# Varying a minibinder against a single-stranded DNA-binding protein

The target was the single-stranded DNA-binding protein from Promicromonospora.

Target sequence: MKDVVVTVSGFAGSNPALHVTPDKDKEWTSFRVASTRRYVNDDGEWTDGRTLWFTVKAWRAAAQNVVRSVRKGDPVVVTGRLEVDEWTGPDGQERVSLVIAASAVGIDATRGRVEFSRLVHHGRPADDPFAVVPPDEGGEARPDAPLPDGGLDGVPDLDGTGRRELVTA

Starting binder: SIRNMTLEERINKLLDIDGGPKYASEFGYAFDLADQNDDARAKGDTAKAEKLYNEMYDVLELAIKASGSKEALALARKSRAAR

Here is the predicted structure of the unmutated complex.
Amino acid sequence: MKDVVVTVSGFAGSNPALHVTPDKDKEWTSFRVASTRRYVNDDGEWTDGRTLWFTVKAWRAAAQNVVRSVRKGDPVVVTGRLEVDEWTGPDGQERVSLVIAASAVGIDATRGRVEFSRLVHHGRPADDPFAVVPPDEGGEARPDAPLPDGGLDGVPDLDGTGRRELVTA
Amino acid sequence: SIRNMTLEERINKLLDIDGGPKYASEFGYAFDLADQNDDARAKGDTAKAEKLYNEMYDVLELAIKASGSKEALALARKSRAAR
Repeated sequence: MKDVVVTVSGFAGSNPALHVTPDKDKEWTSFRVASTRRYVNDDGEWTDGRTLWFTVKAWRAAAQNVVRSVRKGDPVVVTGRLEVDEWTGPDGQERVSLVIAASAVGIDATRGRVEFSRLVHHGRPADDPFAVVPPDEGGEARPDAPLPDGGLDGVPDLDGTGRRELVTA
Repeated sequence: SIRNMTLEERINKLLDIDGGPKYASEFGYAFDLADQNDDARAKGDTAKAEKLYNEMYDVLELAIKASGSKEALALARKSRAAR
């Protein structure tokens, strides 16, 4: 039996907040995502189908980045392992929650302009020989960063070994 | 100071004390009810807002009781009473 991996496109339905597990060992976040199918009805008109709600969880460094990047109403794409959580509400009714343990959370650039800021420590990023990072100017500032005249020597091949062997389900 | 907190902020504060991703589904549902409460209040539907408020705290107290956090449960009840 293999994990069920899903990709969901939708909108953030809540603001992510950063939390720590009870044992104080791990940072985590969760937020809601609404995904509504659109389809063509018998009259040839586009219409909205059922809205599926997902709880998206992220951990550790990803949780910090999600909390800093995603806000309620943002268009998002989420990929990760799907979990089905069954619980009983206070009224005695069974409820089902769809949970995604996120491996990736992105702002959906097909729905708006997105600005990306790379996280960089002072000091050498020894494991990234191509890290040439202009000064961070904040949100709406477009990078005016023509790359230096020194060229792009040694730009890494980013595809080669990007796949872990255990995710080839 | 509780009265000045949004429902979303109140729920997040309970999560900070409980710290439990195990009940994230229950807390997620409570966030949905908080959002619906905001919408009902914006539309002036005070009866619906009251129902949503109570359902939200019922779910929160259920999850917190299951987690065993006495501190979070006490805060939830104080928060509920503050309206």

Every structure and binding change you will meet here was predicted by computation, and none was measured.

## Step 1: N12Q

Benchmarked against the starting design, our first lead, N12Q ranked far lower for predicted binding. N12, in the binder's first helix, had rested against the target's H19. With glutamine there, the binder could not be placed reliably. Glutamine keeps the amide and adds only a methylene, so we might infer that length mattered here.

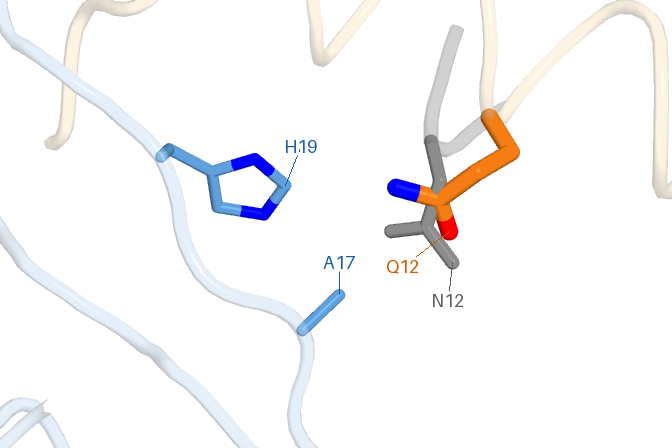
N12Q beside target A17 and H19, with the old side chain in gray, the new one in orange and target residues in blue. Here and below, any dashes link polar atoms that lie close in one sampled model; the text goes by what most predictions agree on, which may be fewer bonds.

## Step 2: E8A/Y29S

The binder with E8A/Y29S was expected to bind much less avidly than the current lead. In the first helix, E8 had hydrogen-bonded to target N15. In the second, Y29 had lain against target W87 and R95 and hydrogen-bonded to that arginine. The variant gave no trustworthy complex. Serine cannot cover the surface that an aromatic ring does, but this step alone could not separate the two substitutions.

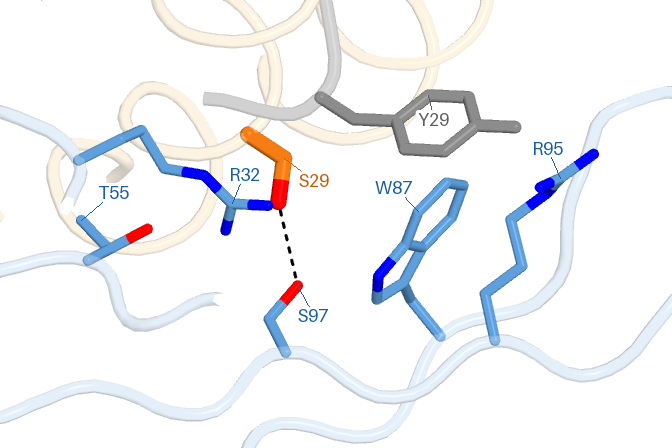
Y29S with target R32, T55, W87, R95 and S97.

## Step 3: P21L

With P21L, the modelled grip on the target loosened sharply. The proline, in the loop after the binder's first helix, had nestled against target T21, W28 and W59, while its backbone hydrogen-bonded to K57. Leucine kept only the W28 contact. Both side chains are nonpolar, so the likely trouble was fitting a larger one into this spot.

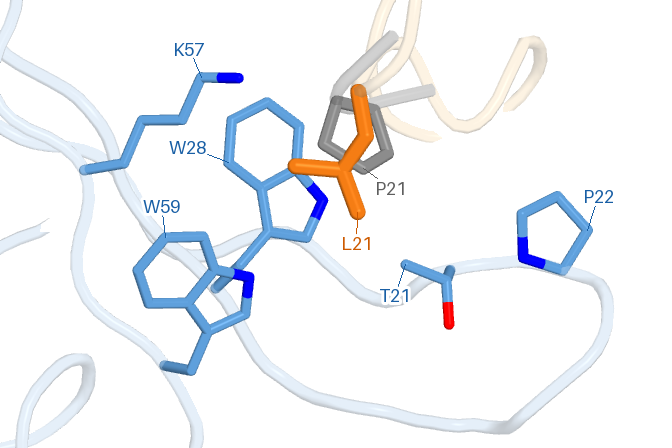
P21L among target T21, P22, W28, K57 and W59.

## Step 4: N12Q/A24L

Set against the current lead, N12Q/A24L ranked lower for predicted binding. Q12 only grazed target N15, A17 and H19. In the second helix, A24 had touched target W28, and leucine also reached S30, T55 and K57. Binder F31 gained contact with target R32, but the hydrogen bonds from binder E8 to target N15 and from the binder's P21 backbone to target K57 disappeared. Notice that the setback was smaller than with N12Q alone, so the leucine may have partly compensated.

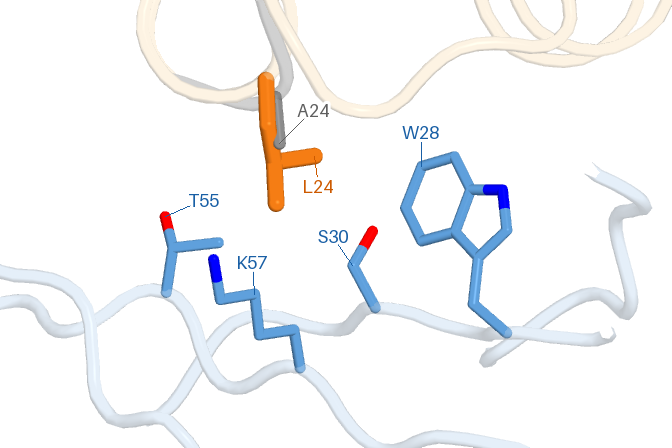
A24L with target W28, S30, T55 and K57.

## Step 5: N12Q/D32E

The N12Q/D32E binder was predicted to hold the target far less avidly than the current lead. Q12 left target H19 and merely brushed N15. In the second helix, D32 had formed a salt bridge with target R32, whereas the longer glutamate lay against W53. Binder E8 also lost its bond to target N15, and binder D35 its salt bridge to target K72. Keeping the charge had not kept the pairing, although N12Q could account for the outcome by itself.

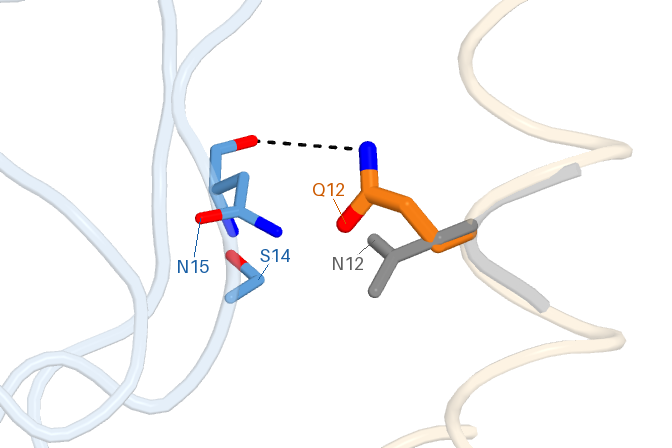
N12Q near target S14 and N15, with the old binder laid onto the new pose.

## Step 6: S25I/L62Q

The computed grip of S25I/L62Q was much looser. S25, in the second helix, had hydrogen-bonded to target D85, and L62, in the third, had leaned on target G89 and P90. One substitution removed a hydroxyl beside a carboxylate, and the other made a nonpolar contact residue polar. The variant's placement was too uncertain to show which mattered.

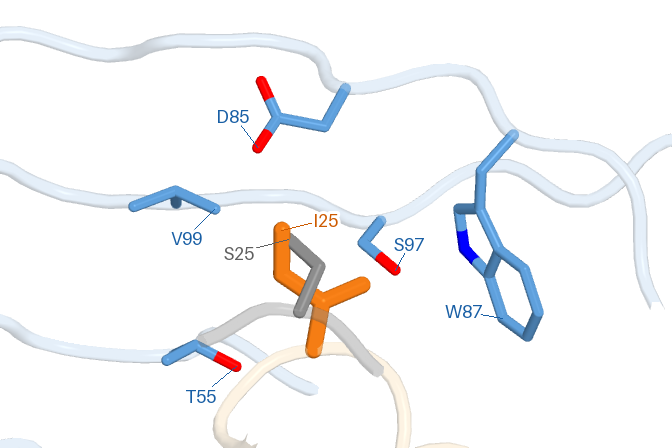
S25I with target T55, D85, W87, S97 and V99.

## Step 7: E8S/S25V

Compared with the current lead, still the starting design, E8S/S25V ranked far lower for predicted binding. No dependable arrangement emerged, so we can only consider what was replaced: the binder's hydrogen-bond partners for target N15 and D85. Like isoleucine, valine is branched and has no hydroxyl to offer D85. That cast suspicion on position 25, though it was never changed alone.

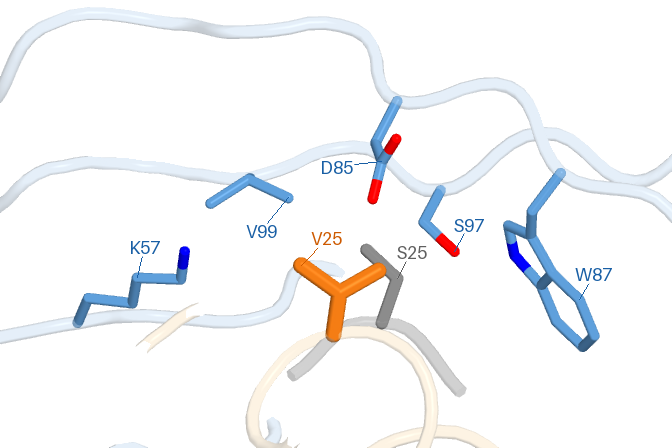
S25V near target K57, D85, W87, S97 and V99, with the variant laid onto the earlier design's pose.

## Step 8: D35N

The binder with D35N was expected to bind more avidly than the current lead. D35, in the second helix, had made a salt bridge with target K72. Asparagine still hydrogen-bonded to that lysine and added a bond to the backbone of target G13. An amide can donate hydrogen bonds as well as accept them, which plausibly outweighed the lost charge. This variant became the current lead.

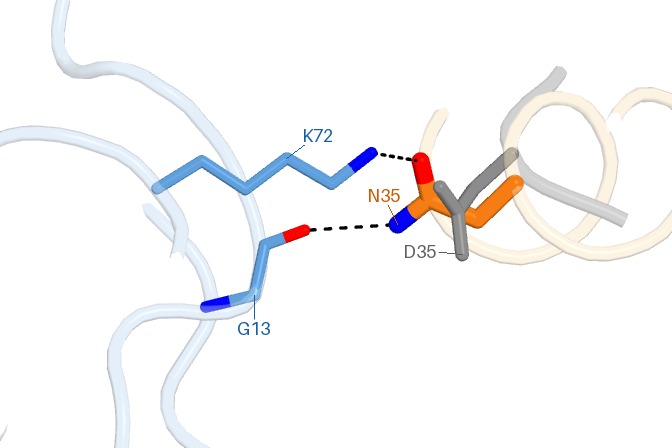
D35N with target G13 and K72.

## Step 9: L15A/A24E

With L15A/A24E added, the predicted grip slackened greatly. L15, in the first helix, had sat against target H19 and W28, and alanine hardly reached either ring. At binder position 24, glutamate pressed against target K57, which lost its hydrogen bond to the binder's P21 backbone. Binder S25 picked up contact with target W87. The lost nonpolar cover, crowding near the lysine, or both could have been responsible.

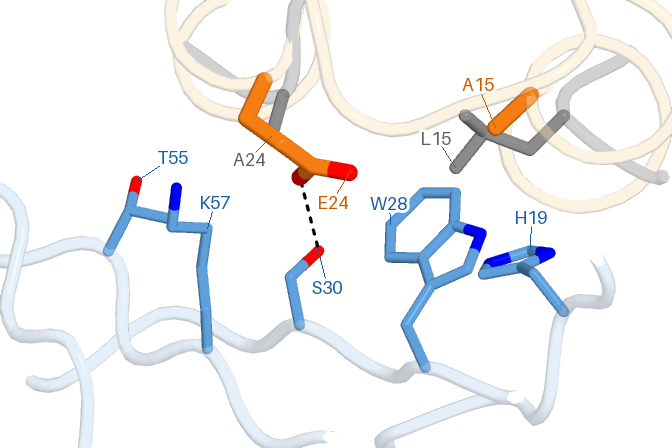
L15A/A24E with target H19, W28, S30, T55 and K57.

## Step 10: E8R/Y29N

Benchmarked against the current lead, E8R/Y29N came out far lower for computed binding. Binder E8 had bonded to both the side chain and the backbone of target N15, and arginine reversed its charge. Asparagine removed the ring that had met target W87 and R95. The complex could not be modelled with confidence, just as when binder Y29 was replaced before, but once again E8 had changed too.

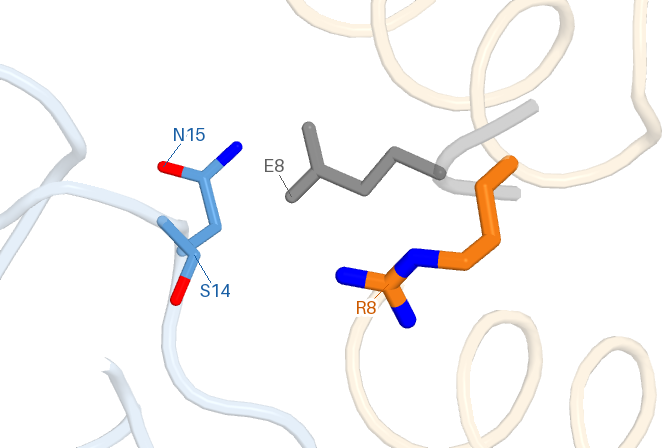
E8R beside target S14 and N15.

## Step 11: D18V/G20D

The D18V/G20D binder was predicted to engage the target more avidly than the current lead. Position 18, ending the first helix, only skimmed target P22 with either side chain. In the adjoining loop, D20 settled against that proline, which glycine had scarcely reached, and the backbone of binder G19 gained a hydrogen bond to target W28. Replacing a flexible glycine may have steadied the loop, but the credit belonged to the pair. Both were carried forward with D35N.

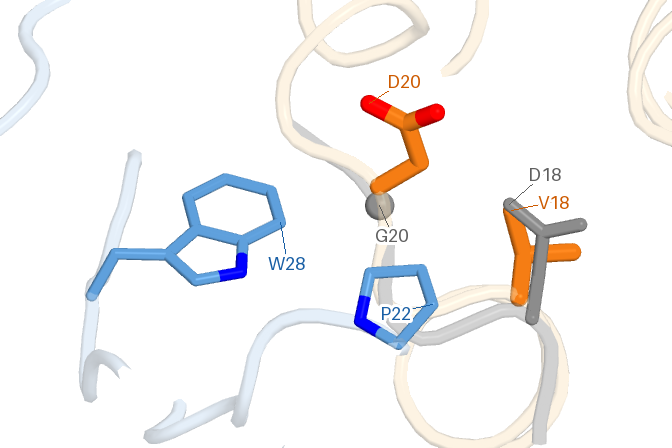
D18V/G20D with target P22 and W28.

## Step 12: D16S/F31M

With D16S/F31M, the modelled grip tightened. In the current lead's first helix, D16 had made only glancing contact with target L18 and H19. Serine hydrogen-bonded to the L18 backbone and to H19, and binder N12 gained a bond to the backbone of target N15. In the second helix, M31 lay against target S14 as phenylalanine had. A small hydroxyl seemed well suited to this target loop, although neither substitution was tried alone. Both joined the current lead.

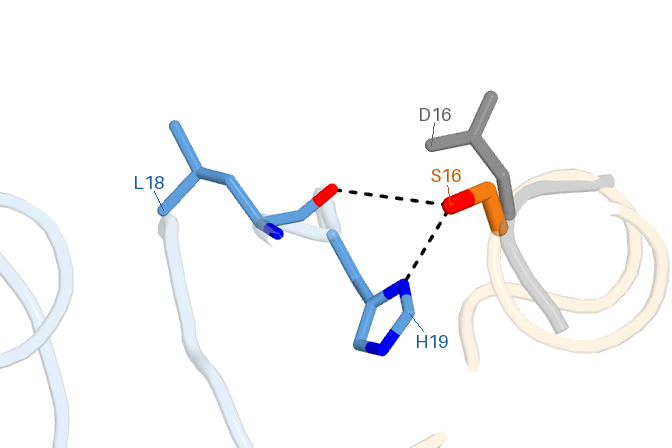
D16S beside target L18 and H19.

## Step 13: P21A

Against this new lead, P21A ranked about equally for predicted binding. Alanine preserved the contact with target W28 and the backbone bond to K57, while trading T21 for W59. Recall that leucine, in the starting design, had lost that bond. The binder's loop apparently needed a compact residue more than proline's ring itself. The current lead kept P21.

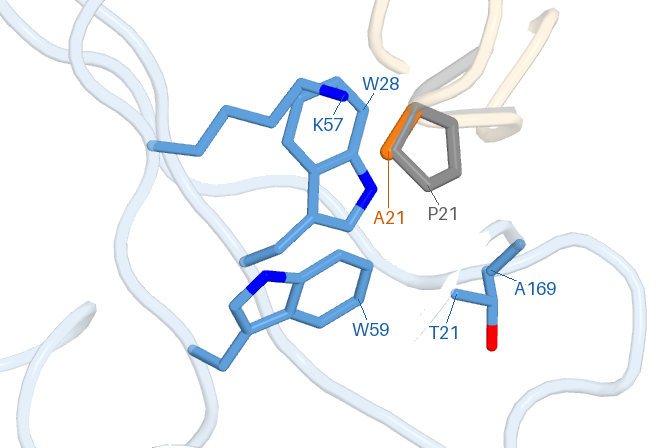
P21A with target T21, W28, K57, W59 and A169.

## Step 14: E8A

The binder with E8A was expected to bind about as avidly as the current lead. Alanine gave up the hydrogen bonds to target N15 and made no consistent contact of its own, so those bonds seemed dispensable. This pointed toward binder Y29 and S25 as the costly losses in steps 2, 7 and 10, with the caveat that E8 might have mattered more in those earlier designs. E8A was not adopted.

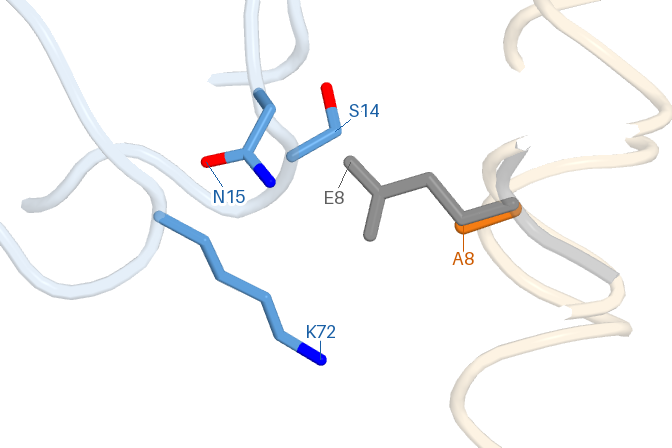
E8A with target S14, N15 and K72.

## Step 15: V59M

The computed grip of V59M neither tightened nor loosened appreciably. Methionine, in the third helix, met target W87 and P90 just as valine had, while binder S25 shifted its packing from target D85 to W87. Either nonpolar side chain appeared adequate for this patch, and valine stayed.

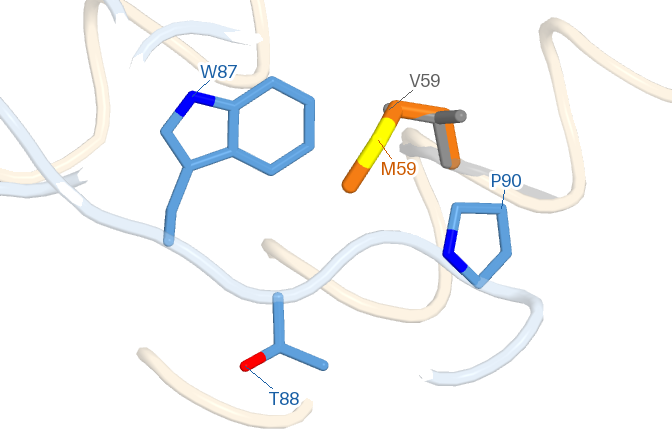
V59M near target W87, T88 and P90, with the old binder laid onto the new pose.

## Step 16: E26P/L62Q

E26P/L62Q ranked roughly level with the current lead for predicted binding. Early in the second helix, proline kept the contact with target W87 and removed a negative charge close to target D85. Binder Q62 stayed against target P90 and exchanged the G89 contact for a bond to the T88 backbone. Those changes sounded helpful, and the contacts did not explain why no gain followed. Neither was kept, but the tolerance of Q62 here cast further suspicion on S25I in step 6.

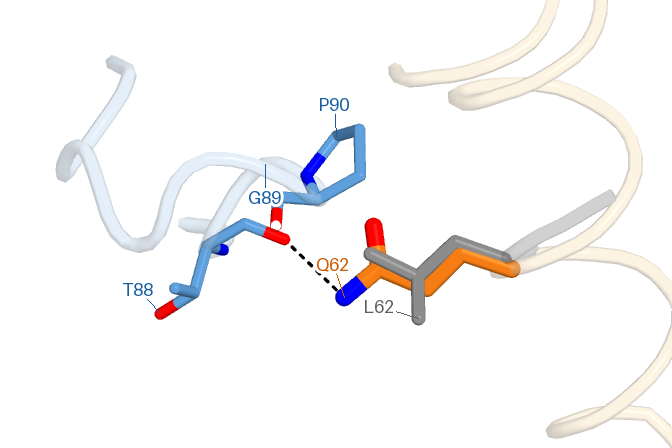
L62Q with target T88, G89 and P90.

## Step 17: P21A/K22R

The P21A/K22R binder was predicted to bind about as avidly as the current lead. A21 again touched target W28 and W59 and held the backbone bond to K57. Next door in the binder's loop, arginine remained at the fringe of target D85, as lysine had, and formed no salt bridge. The current lead stood unchanged.

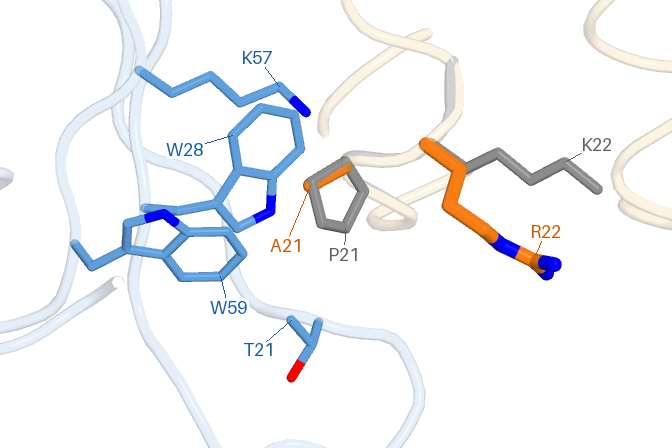
P21A/K22R with target T21, W28, K57 and W59.

## The overall lead: D16S/D18V/G20D/F31M/D35N

The best design carried the substitutions from steps 8, 11 and 12. It ranked far above the start for predicted binding, and its interface was modelled with confidence.

Final binder: SIRNMTLEERINKLLSIVGDPKYASEFGYAMDLANQNDDARAKGDTAKAEKLYNEMYDVLELAIKASGSKEALALARKSRAAR

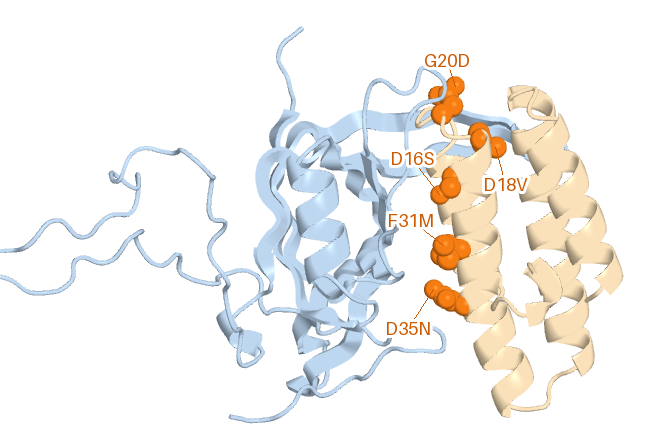
The whole final complex, with the target in pale blue, the binder in pale orange and the side chains that differ from the start as orange spheres.

So what did this target want? The predictions favored nonpolar cover for its tryptophans. Around target W28, that meant leucine at binder position 15, compact proline or alanine at 21, and alanine at 24, with the loop backbone able to bond to target K57. Around target W87 and P90, it meant the binder's aromatic Y29, which also bonded to target R95, and valine or methionine at binder position 59.

They also favored short polar side chains, several of them bonding to the target's backbone. On the binder, these were N12 facing target N15, S16 facing target L18 and H19, S25 facing target D85, D32 facing target R32, and N35 bridging target G13 and K72. Binder V18 and D20 were favored as a pair near target P22, and M31 came with S16. Of the retained substitutions, only D35N was shown to help on its own.

The predictions argued against lengthening binder N12 or putting leucine at 21. With less certainty, because these changes came in pairs, they also disfavored shrinking L15 or Y29, placing glutamate at 24 or 32, and giving position 25 a branched nonpolar side chain. Binder positions 8, 22, 26, 59 and 62 tolerated the substitutions tried on the best design, with no predicted gain.